User: The target is a branched-chain amino acid aminotransferase from Sporolactobacillaceae.

Target sequence: MFDPTVFDNLKVVLEGAIYDLDLNENEHIEIIDRSDTVDLAKMSRSYSISLSRGKVESVIELSTDALNWSGEILAPDQDNYPCQLYVEFLLKITDVNHDCSAIRFRLNQIWKTFKPKIEQNISFLYGDASEIYDNQIILSFKEEIDESFIIDIPFIIECALNTLEALEMFAHQ

Starting nanobody binder, numbered sequentially: EVQLVESGGGLVQTGDSLRLSCAASGSLSDLFYMAWFRQAPGKQRELVARVNEEDSATYADFAKVRFTISRDTAKQTVYLQMSSLRPEDTAVYYCAVLRVVSLYWGQGTQVTVSS

Co-folded model of the target and the binder:
Amino acid sequence: MFDPTVFDNLKVVLEGAIYDLDLNENEHIEIIDRSDTVDLAKMSRSYSISLSRGKVESVIELSTDALNWSGEILAPDQDNYPCQLYVEFLLKITDVNHDCSAIRFRLNQIWKTFKPKIEQNISFLYGDASEIYDNQIILSFKEEIDESFIIDIPFIIECALNTLEALEMFAHQ
Amino acid sequence: EVQLVESGGGLVQTGDSLRLSCAASGSLSDLFYMAWFRQAPGKQRELVARVNEEDSATYADFAKVRFTISRDTAKQTVYLQMSSLRPEDTAVYYCAVLRVVSLYWGQGTQVTVSS
Repeated sequence: MFDPTVFDNLKVVLEGAIYDLDLNENEHIEIIDRSDTVDLAKMSRSYSISLSRGKVESVIELSTDALNWSGEILAPDQDNYPCQLYVEFLLKITDVNHDCSAIRFRLNQIWKTFKPKIEQNISFLYGDASEIYDNQIILSFKEEIDESFIIDIPFIIECALNTLEALEMFAHQ
Repeated sequence: EVQLVESGGGLVQTGDSLRLSCAASGSLSDLFYMAWFRQAPGKQRELVARVNEEDSATYADFAKVRFTISRDTAKQTVYLQMSSLRPEDTAVYYCAVLRVVSLYWGQGTQVTVSS
């Protein structure tokens, strides 16, 4: 019997923690998607789960490359087969300069324990006169995480839920 | 802890006006937003209007012409002036305050617009 990989253990903990959420107490949160994929061209594997609150979506993604994933299966006694964790938020905004600054300030407060790298990618359809912009917010954690991060996953999820709630104030229809 | 008390809802006819108000109790920081959301039966809650800490307002598309948000920072109160009401404006209207990272909600006030 093969032991689970670091990726598989982190995936199980992440998925379990999300599905254990008491969504009845937070009737505005729903799980809207789940994906578990292998990209043969890039030799990578990823798992993602998507949540929504109002007009704000979040994607929590766990990934690894094929070498770490296959290396752990083939040589399970090695010390470190790390993964990558990303937490994304997707919303529409209108006042880019003010809203992005206010969002960044609040993200720094919510995520102060983990201090992830925060990127806000602003986009719009060329020719669209609405002045409504898509904001893709990407939180990147340390480049590589391992099984020691398992105890942090519930806190990551709590921070993501708090972020969804705060971002509802900024989201445009 | 922040508590929000809405008032001003009720039953009105198409074309009428209403003014909603929401008073916040408790300590607010320097950097807070106040907003009105609404939820019609069977629909998701949606932003109607918000005002940032600099009193700059943002409106949903359906609200831009007919609704005006304002606030009295000294009284910690936000208002929504609704004009030319239509049956599709029928919803529970919720006051919301974002204090730094915590979003607080009122209990809601019903607005019903009859034909």

Advisor: All structures and outcomes here come from computational prediction and have not been tested experimentally.

User: The first round is L31→N + L98→S. Binder L31 in CDR1 contacts target F105 and R106, while L98 in CDR3 rests against target R106, A166, M169 and F170. True or false: this strengthens predicted binding.

Advisor: False; predicted binding gets much weaker. The model cannot place the variant reliably. Both substitutions replace hydrophobic packing with polar groups, so either could be responsible.

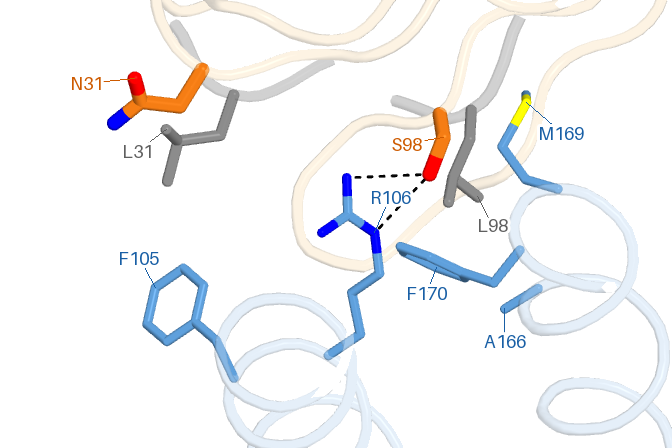
L31→N + L98→S near target F105, R106, M169 and F170, with old side chains gray, new ones orange and target residues blue. Only one of the repeated predictions is pictured each time, with dashes for its possible hydrogen bonds; the text counts only contacts that most of the models share.

User: Next is D30→G + D55→G, in CDR1 and CDR2. Neither aspartate consistently touches the target. Is predicted binding stronger or weaker?

Advisor: Far weaker, with no dependable docking. Contacts don't explain this, though glycines might loosen the loops.

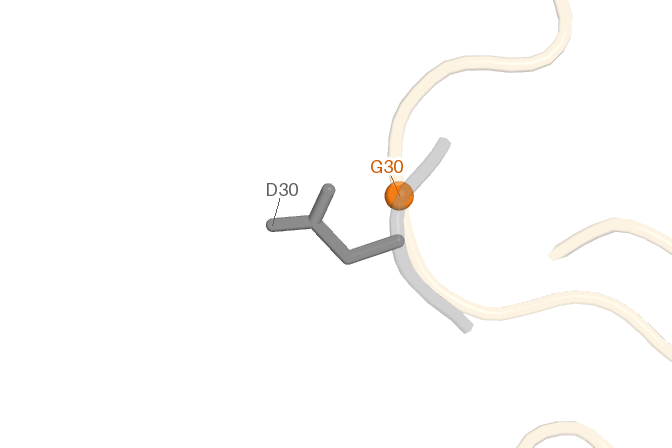
D30→G laid onto the parent's pose, with no target residue close enough to draw.

User: Consider R50→F + L98→V. Binder R50 in CDR2 forms a salt bridge with target D99 and hydrogen-bonds to the backbone of M169 and F170, both also touched by binder L98. Is predicted binding preserved?

Advisor: No, it's greatly reduced, and the pose is uncertain. Phenylalanine cannot supply arginine's polar bonds and valine has less reach than leucine; either may matter.

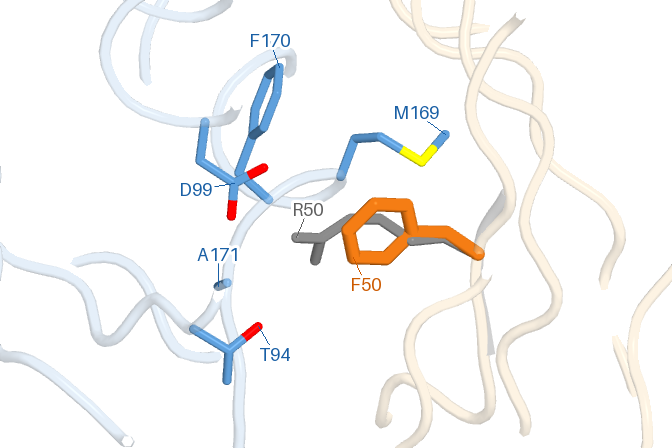
R50→F laid onto the parent's pose, near target D99, M169 and F170.

User: Binder S56 in CDR2 and R99 in CDR3 have no stable target contacts. Does S56→K + R99→T enhance predicted binding?

Advisor: Yes, it does, and this becomes the parent sequence. K56 forms a salt bridge with target D95, and T99 grazes target R106. Binder F32 now packs against target A102 and F105, and F37 against M169, while binder L31 loses its contacts and Y33 its hydrogen bond to target H98. The new charge pair plausibly helps, but so might removing an arginine near target R106.

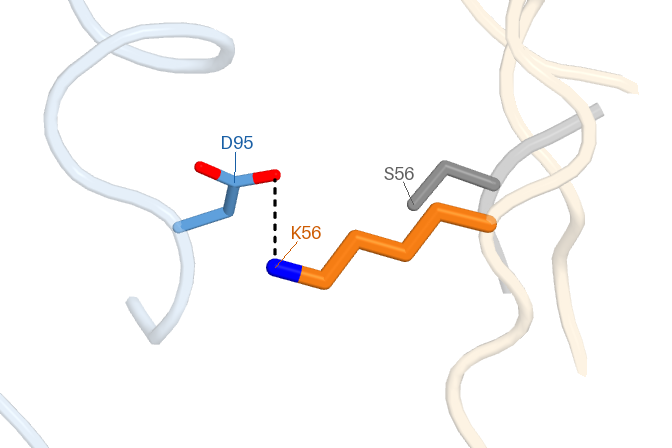
S56→K beside target D95.

User: Now T99→S + L103→F, both in CDR3. Binder T99 skims target R106, and L103 lies against target E165 and M169. Is predicted binding enhanced?

Advisor: No, diminished. S99 still skims R106 and F103 adds target A166, but binder A96 loses contact with target M169. The larger ring may disturb neighboring packing, although the serine could also contribute.

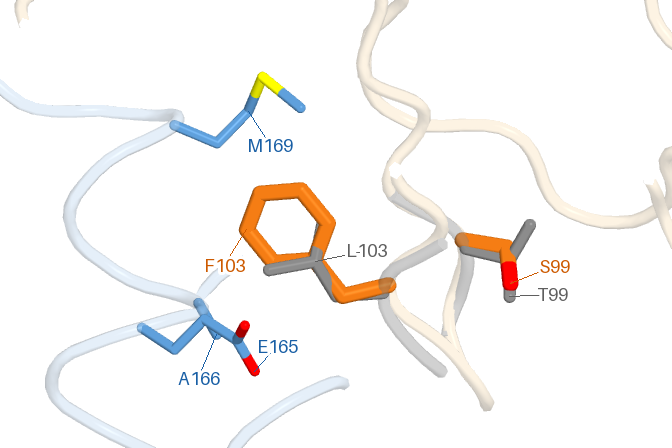
T99→S + L103→F, with target E165, A166 and M169.

User: At the same positions, does T99→E + L103→I reduce predicted binding?

Advisor: Yes, it reduces it. E99 only brushes target R106, and I103 keeps leucine's partners. Binder L31 regains its contacts and R50 packs against target M169, but binder F32 leaves target A102 and F105, and Y33 leaves H98. This rearrangement in CDR1 may be the cost.

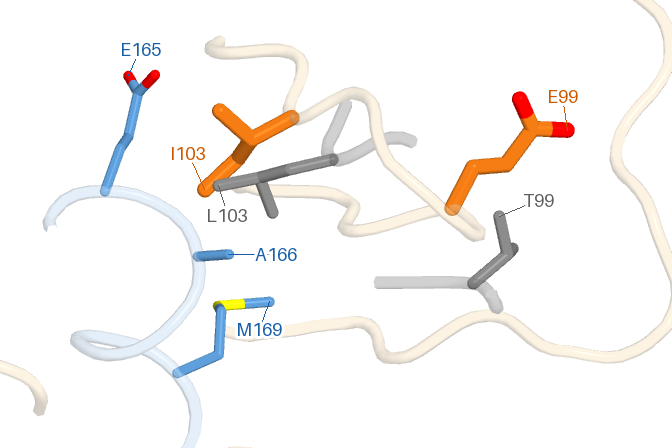
T99→E + L103→I, with target E165, A166 and M169.

User: Take Y33→S + R50→K. Binder Y33 in CDR1 contacts target H98, M169 and F170 and hydrogen-bonds to D99. Binder R50 bonds to the target backbone at M169, F170 and A171. True or false: predicted binding strengthens.

Advisor: False; it gets much weaker, and no convincing complex emerges. Serine gives up the aromatic surface, and lysine, although positive, probably cannot reproduce arginine's spread of hydrogen bonds.

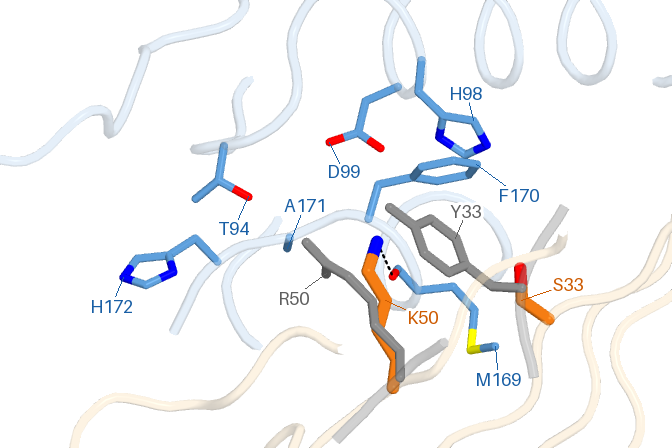
Y33→S + R50→K near target H98, D99, M169, F170 and A171.

User: Then V100→I + S102→N, in CDR3. Binder V100 packs against target F105 and makes a backbone hydrogen bond with R106, which binder S102 lightly touches. Stronger or weaker in the prediction?

Advisor: Neither; about equal, so the parent sequence stays. Both new residues keep the old contacts, suggesting room for modest changes here.

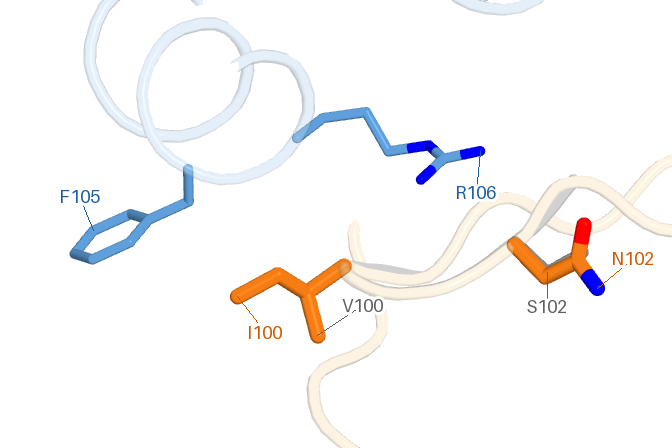
V100→I + S102→N beside target F105 and R106.

User: What about R50→W + V101→E? Binder R50 holds the target backbone around F170, and V101 in CDR3 has a backbone hydrogen bond with target R106. Is predicted binding preserved?

Advisor: No, it drops sharply, with no reliable pose. Tryptophan is bulky and cannot replace arginine's bonding network. Every R50 replacement so far fares badly, though always alongside another substitution.

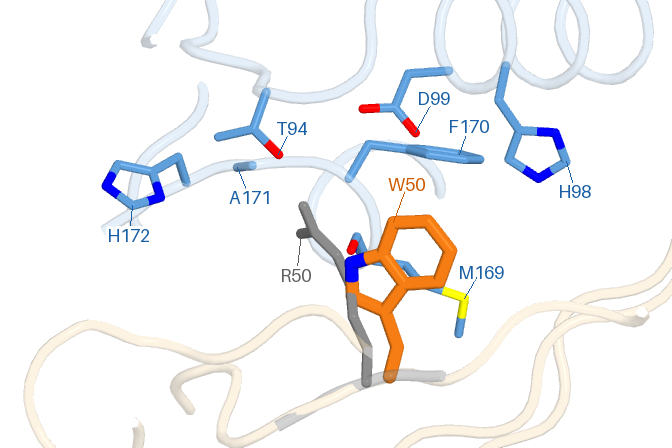
R50→W near target D99, M169, F170 and A171.

User: Binder L98 sits against target R106, M169 and F170, and V101 bonds to R106. Does L98→R + V101→I enhance predicted binding?

Advisor: No, it reduces it greatly, and the model settles on no clear pose. The likelier culprit is the arginine, which would put a positive charge on a hydrophobic patch beside target R106.

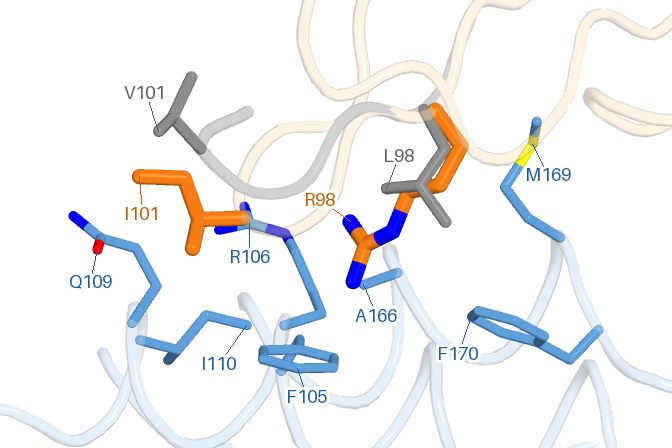
L98→R + V101→I laid onto the parent's pose, near target R106, Q109, M169 and F170.

User: Binder N52 in CDR2 rests on target H98, and L103 on target E165 and M169. Is predicted binding enhanced by N52→D + L103→W?

Advisor: No, severely diminished, with the placement unresolved. Aspartate may be unwelcome near target D95 and D99, and tryptophan may fit poorly where leucine sits.

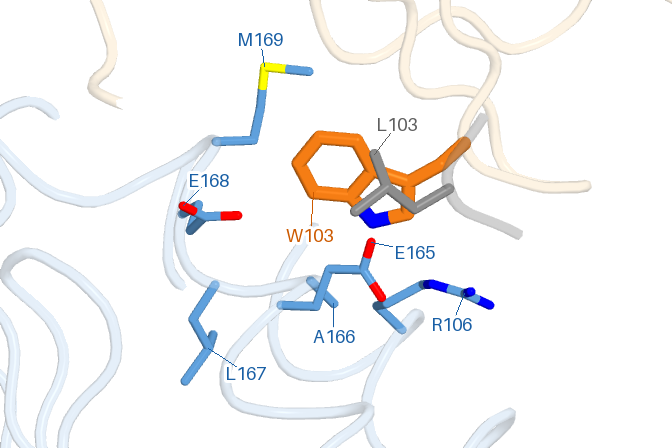
L103→W near target E165, A166, E168 and M169.

User: Binder F32 in CDR1 packs against target A102 and F105, while T58 in CDR2 just reaches target T94. Does F32→L + T58→D reduce predicted binding?

Advisor: No, it increases it, and this becomes the parent sequence. L32 keeps only A102, D58 still grazes T94, and binder V101 gains packing against target Q109. A smaller residue at 32 might let the loops settle better, but the contacts don't show which substitution helps.

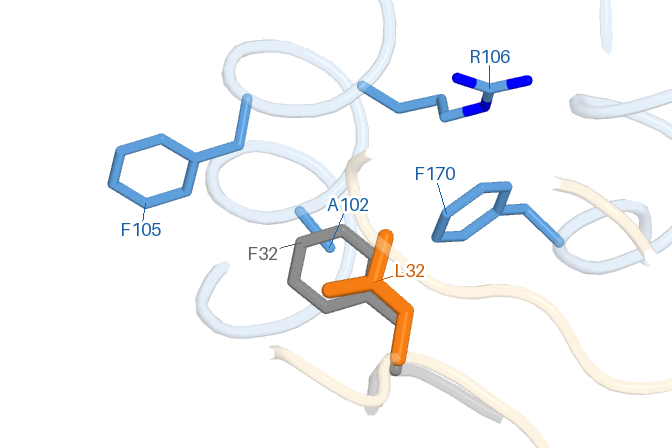
F32→L near target A102, F105, R106 and F170.

User: Next, N52→H + V100→W. Binder N52 touches target H98, and V100 contacts target F105 and R106. True or false: this strengthens predicted binding.

Advisor: False; it gets much weaker. H52 keeps H98 and hydrogen-bonds to target D95, binder D58 bonds to target H172, and W100 covers target S101, A102 and F105. However, the backbone bond from position 100 to target R106 disappears, as does binder V101's packing on Q109. The large ring may push CDR3 out of position.

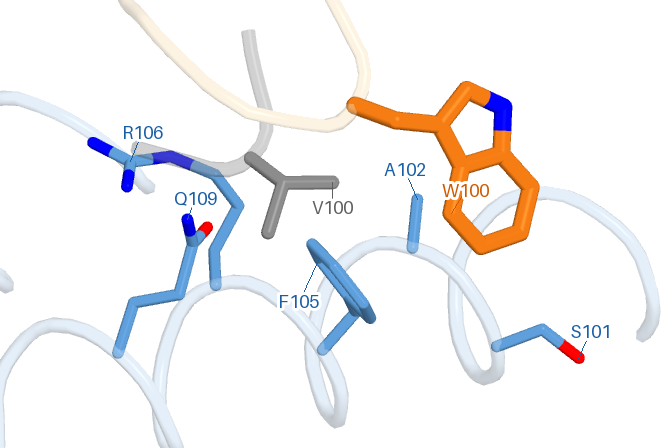
V100→W near target S101, A102, F105, R106 and Q109.

User: For L32→I + N52→G, binder L32 touches target A102 and N52 touches target H98. Is predicted binding stronger or weaker?

Advisor: Weaker. I32 adds target F170, and binder F37, Q44 and A60 pick up target E168, H28 and Q173, respectively. But G52 makes no lasting contact, and binder E53 loses its hydrogen bond to target H98. Losing that grip probably outweighs the gains.

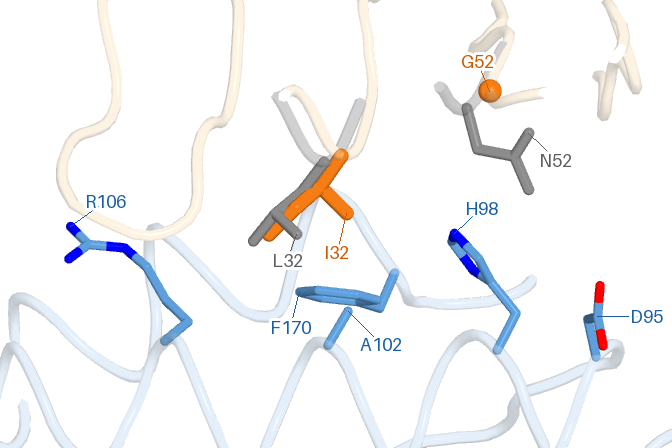
L32→I + N52→G near target H98, A102 and F170.

User: Binder T99 and S102 both lie at the edge of target R106. Is predicted binding preserved with T99→D + S102→D?

Advisor: No, it's greatly reduced. D102 forms a salt bridge with R106, but D99 has no stable contact, binder V100 loses its backbone bond to R106, and V101 leaves target Q109. The new charges may draw the arginine or the loop out of a better arrangement.

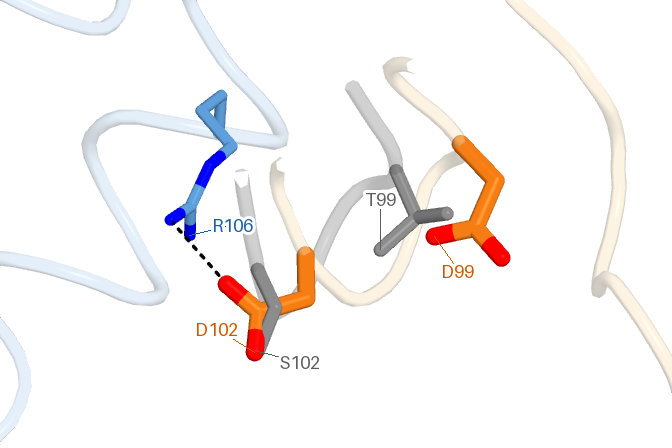
T99→D + S102→D beside target R106.

User: Which design comes out best, and what does this target want?

Advisor: The best carries F32→L + S56→K + T58→D + R99→T, with a confidently modelled interface and much better predicted binding than the start.

Its sequence: EVQLVESGGGLVQTGDSLRLSCAASGSLSDLLYMAWFRQAPGKQRELVARVNEEDKADYADFAKVRFTISRDTAKQTVYLQMSSLRPEDTAVYYCAVLTVVSLYWGQGTQVTVSS

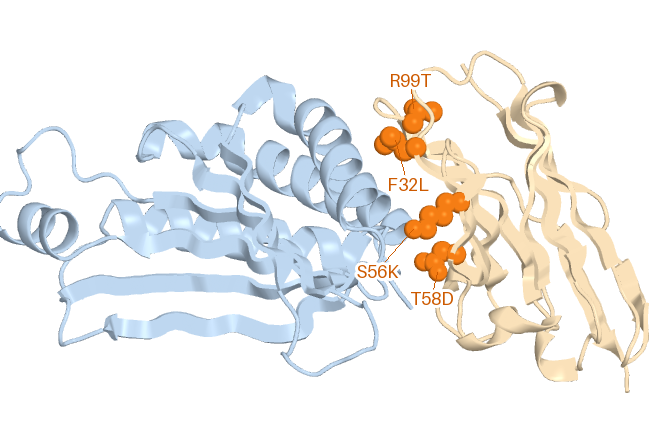
The final complex, with the target pale blue, the binder pale orange and side chains that differ from the start as orange spheres.

Because substitutions come in pairs, individual preferences are inferences. The predictions favor hydrophobic cover over target M169 and F170, supplied by binder Y33 and L98, with A35, F37, A96 and L103 around M169. They favor arginine at binder 50 for hydrogen bonds to the target backbone, N52 and E53 against target H98, and lysine at 56 opposite target D95. Along the target helix from A102 to Q109, they favor medium-sized aliphatic residues: leucine at binder 32, valine or isoleucine at 100, and valine at 101, with the backbone bonds to target R106 intact.

They disfavor replacing binder R50 or L98, shrinking Y33, large rings at 100 or 103, glycines at 30 and 55 together, and paired aspartates beside target R106. Added contacts tend not to pay in these predictions when they displace the existing hydrogen bonds to target H98 or R106.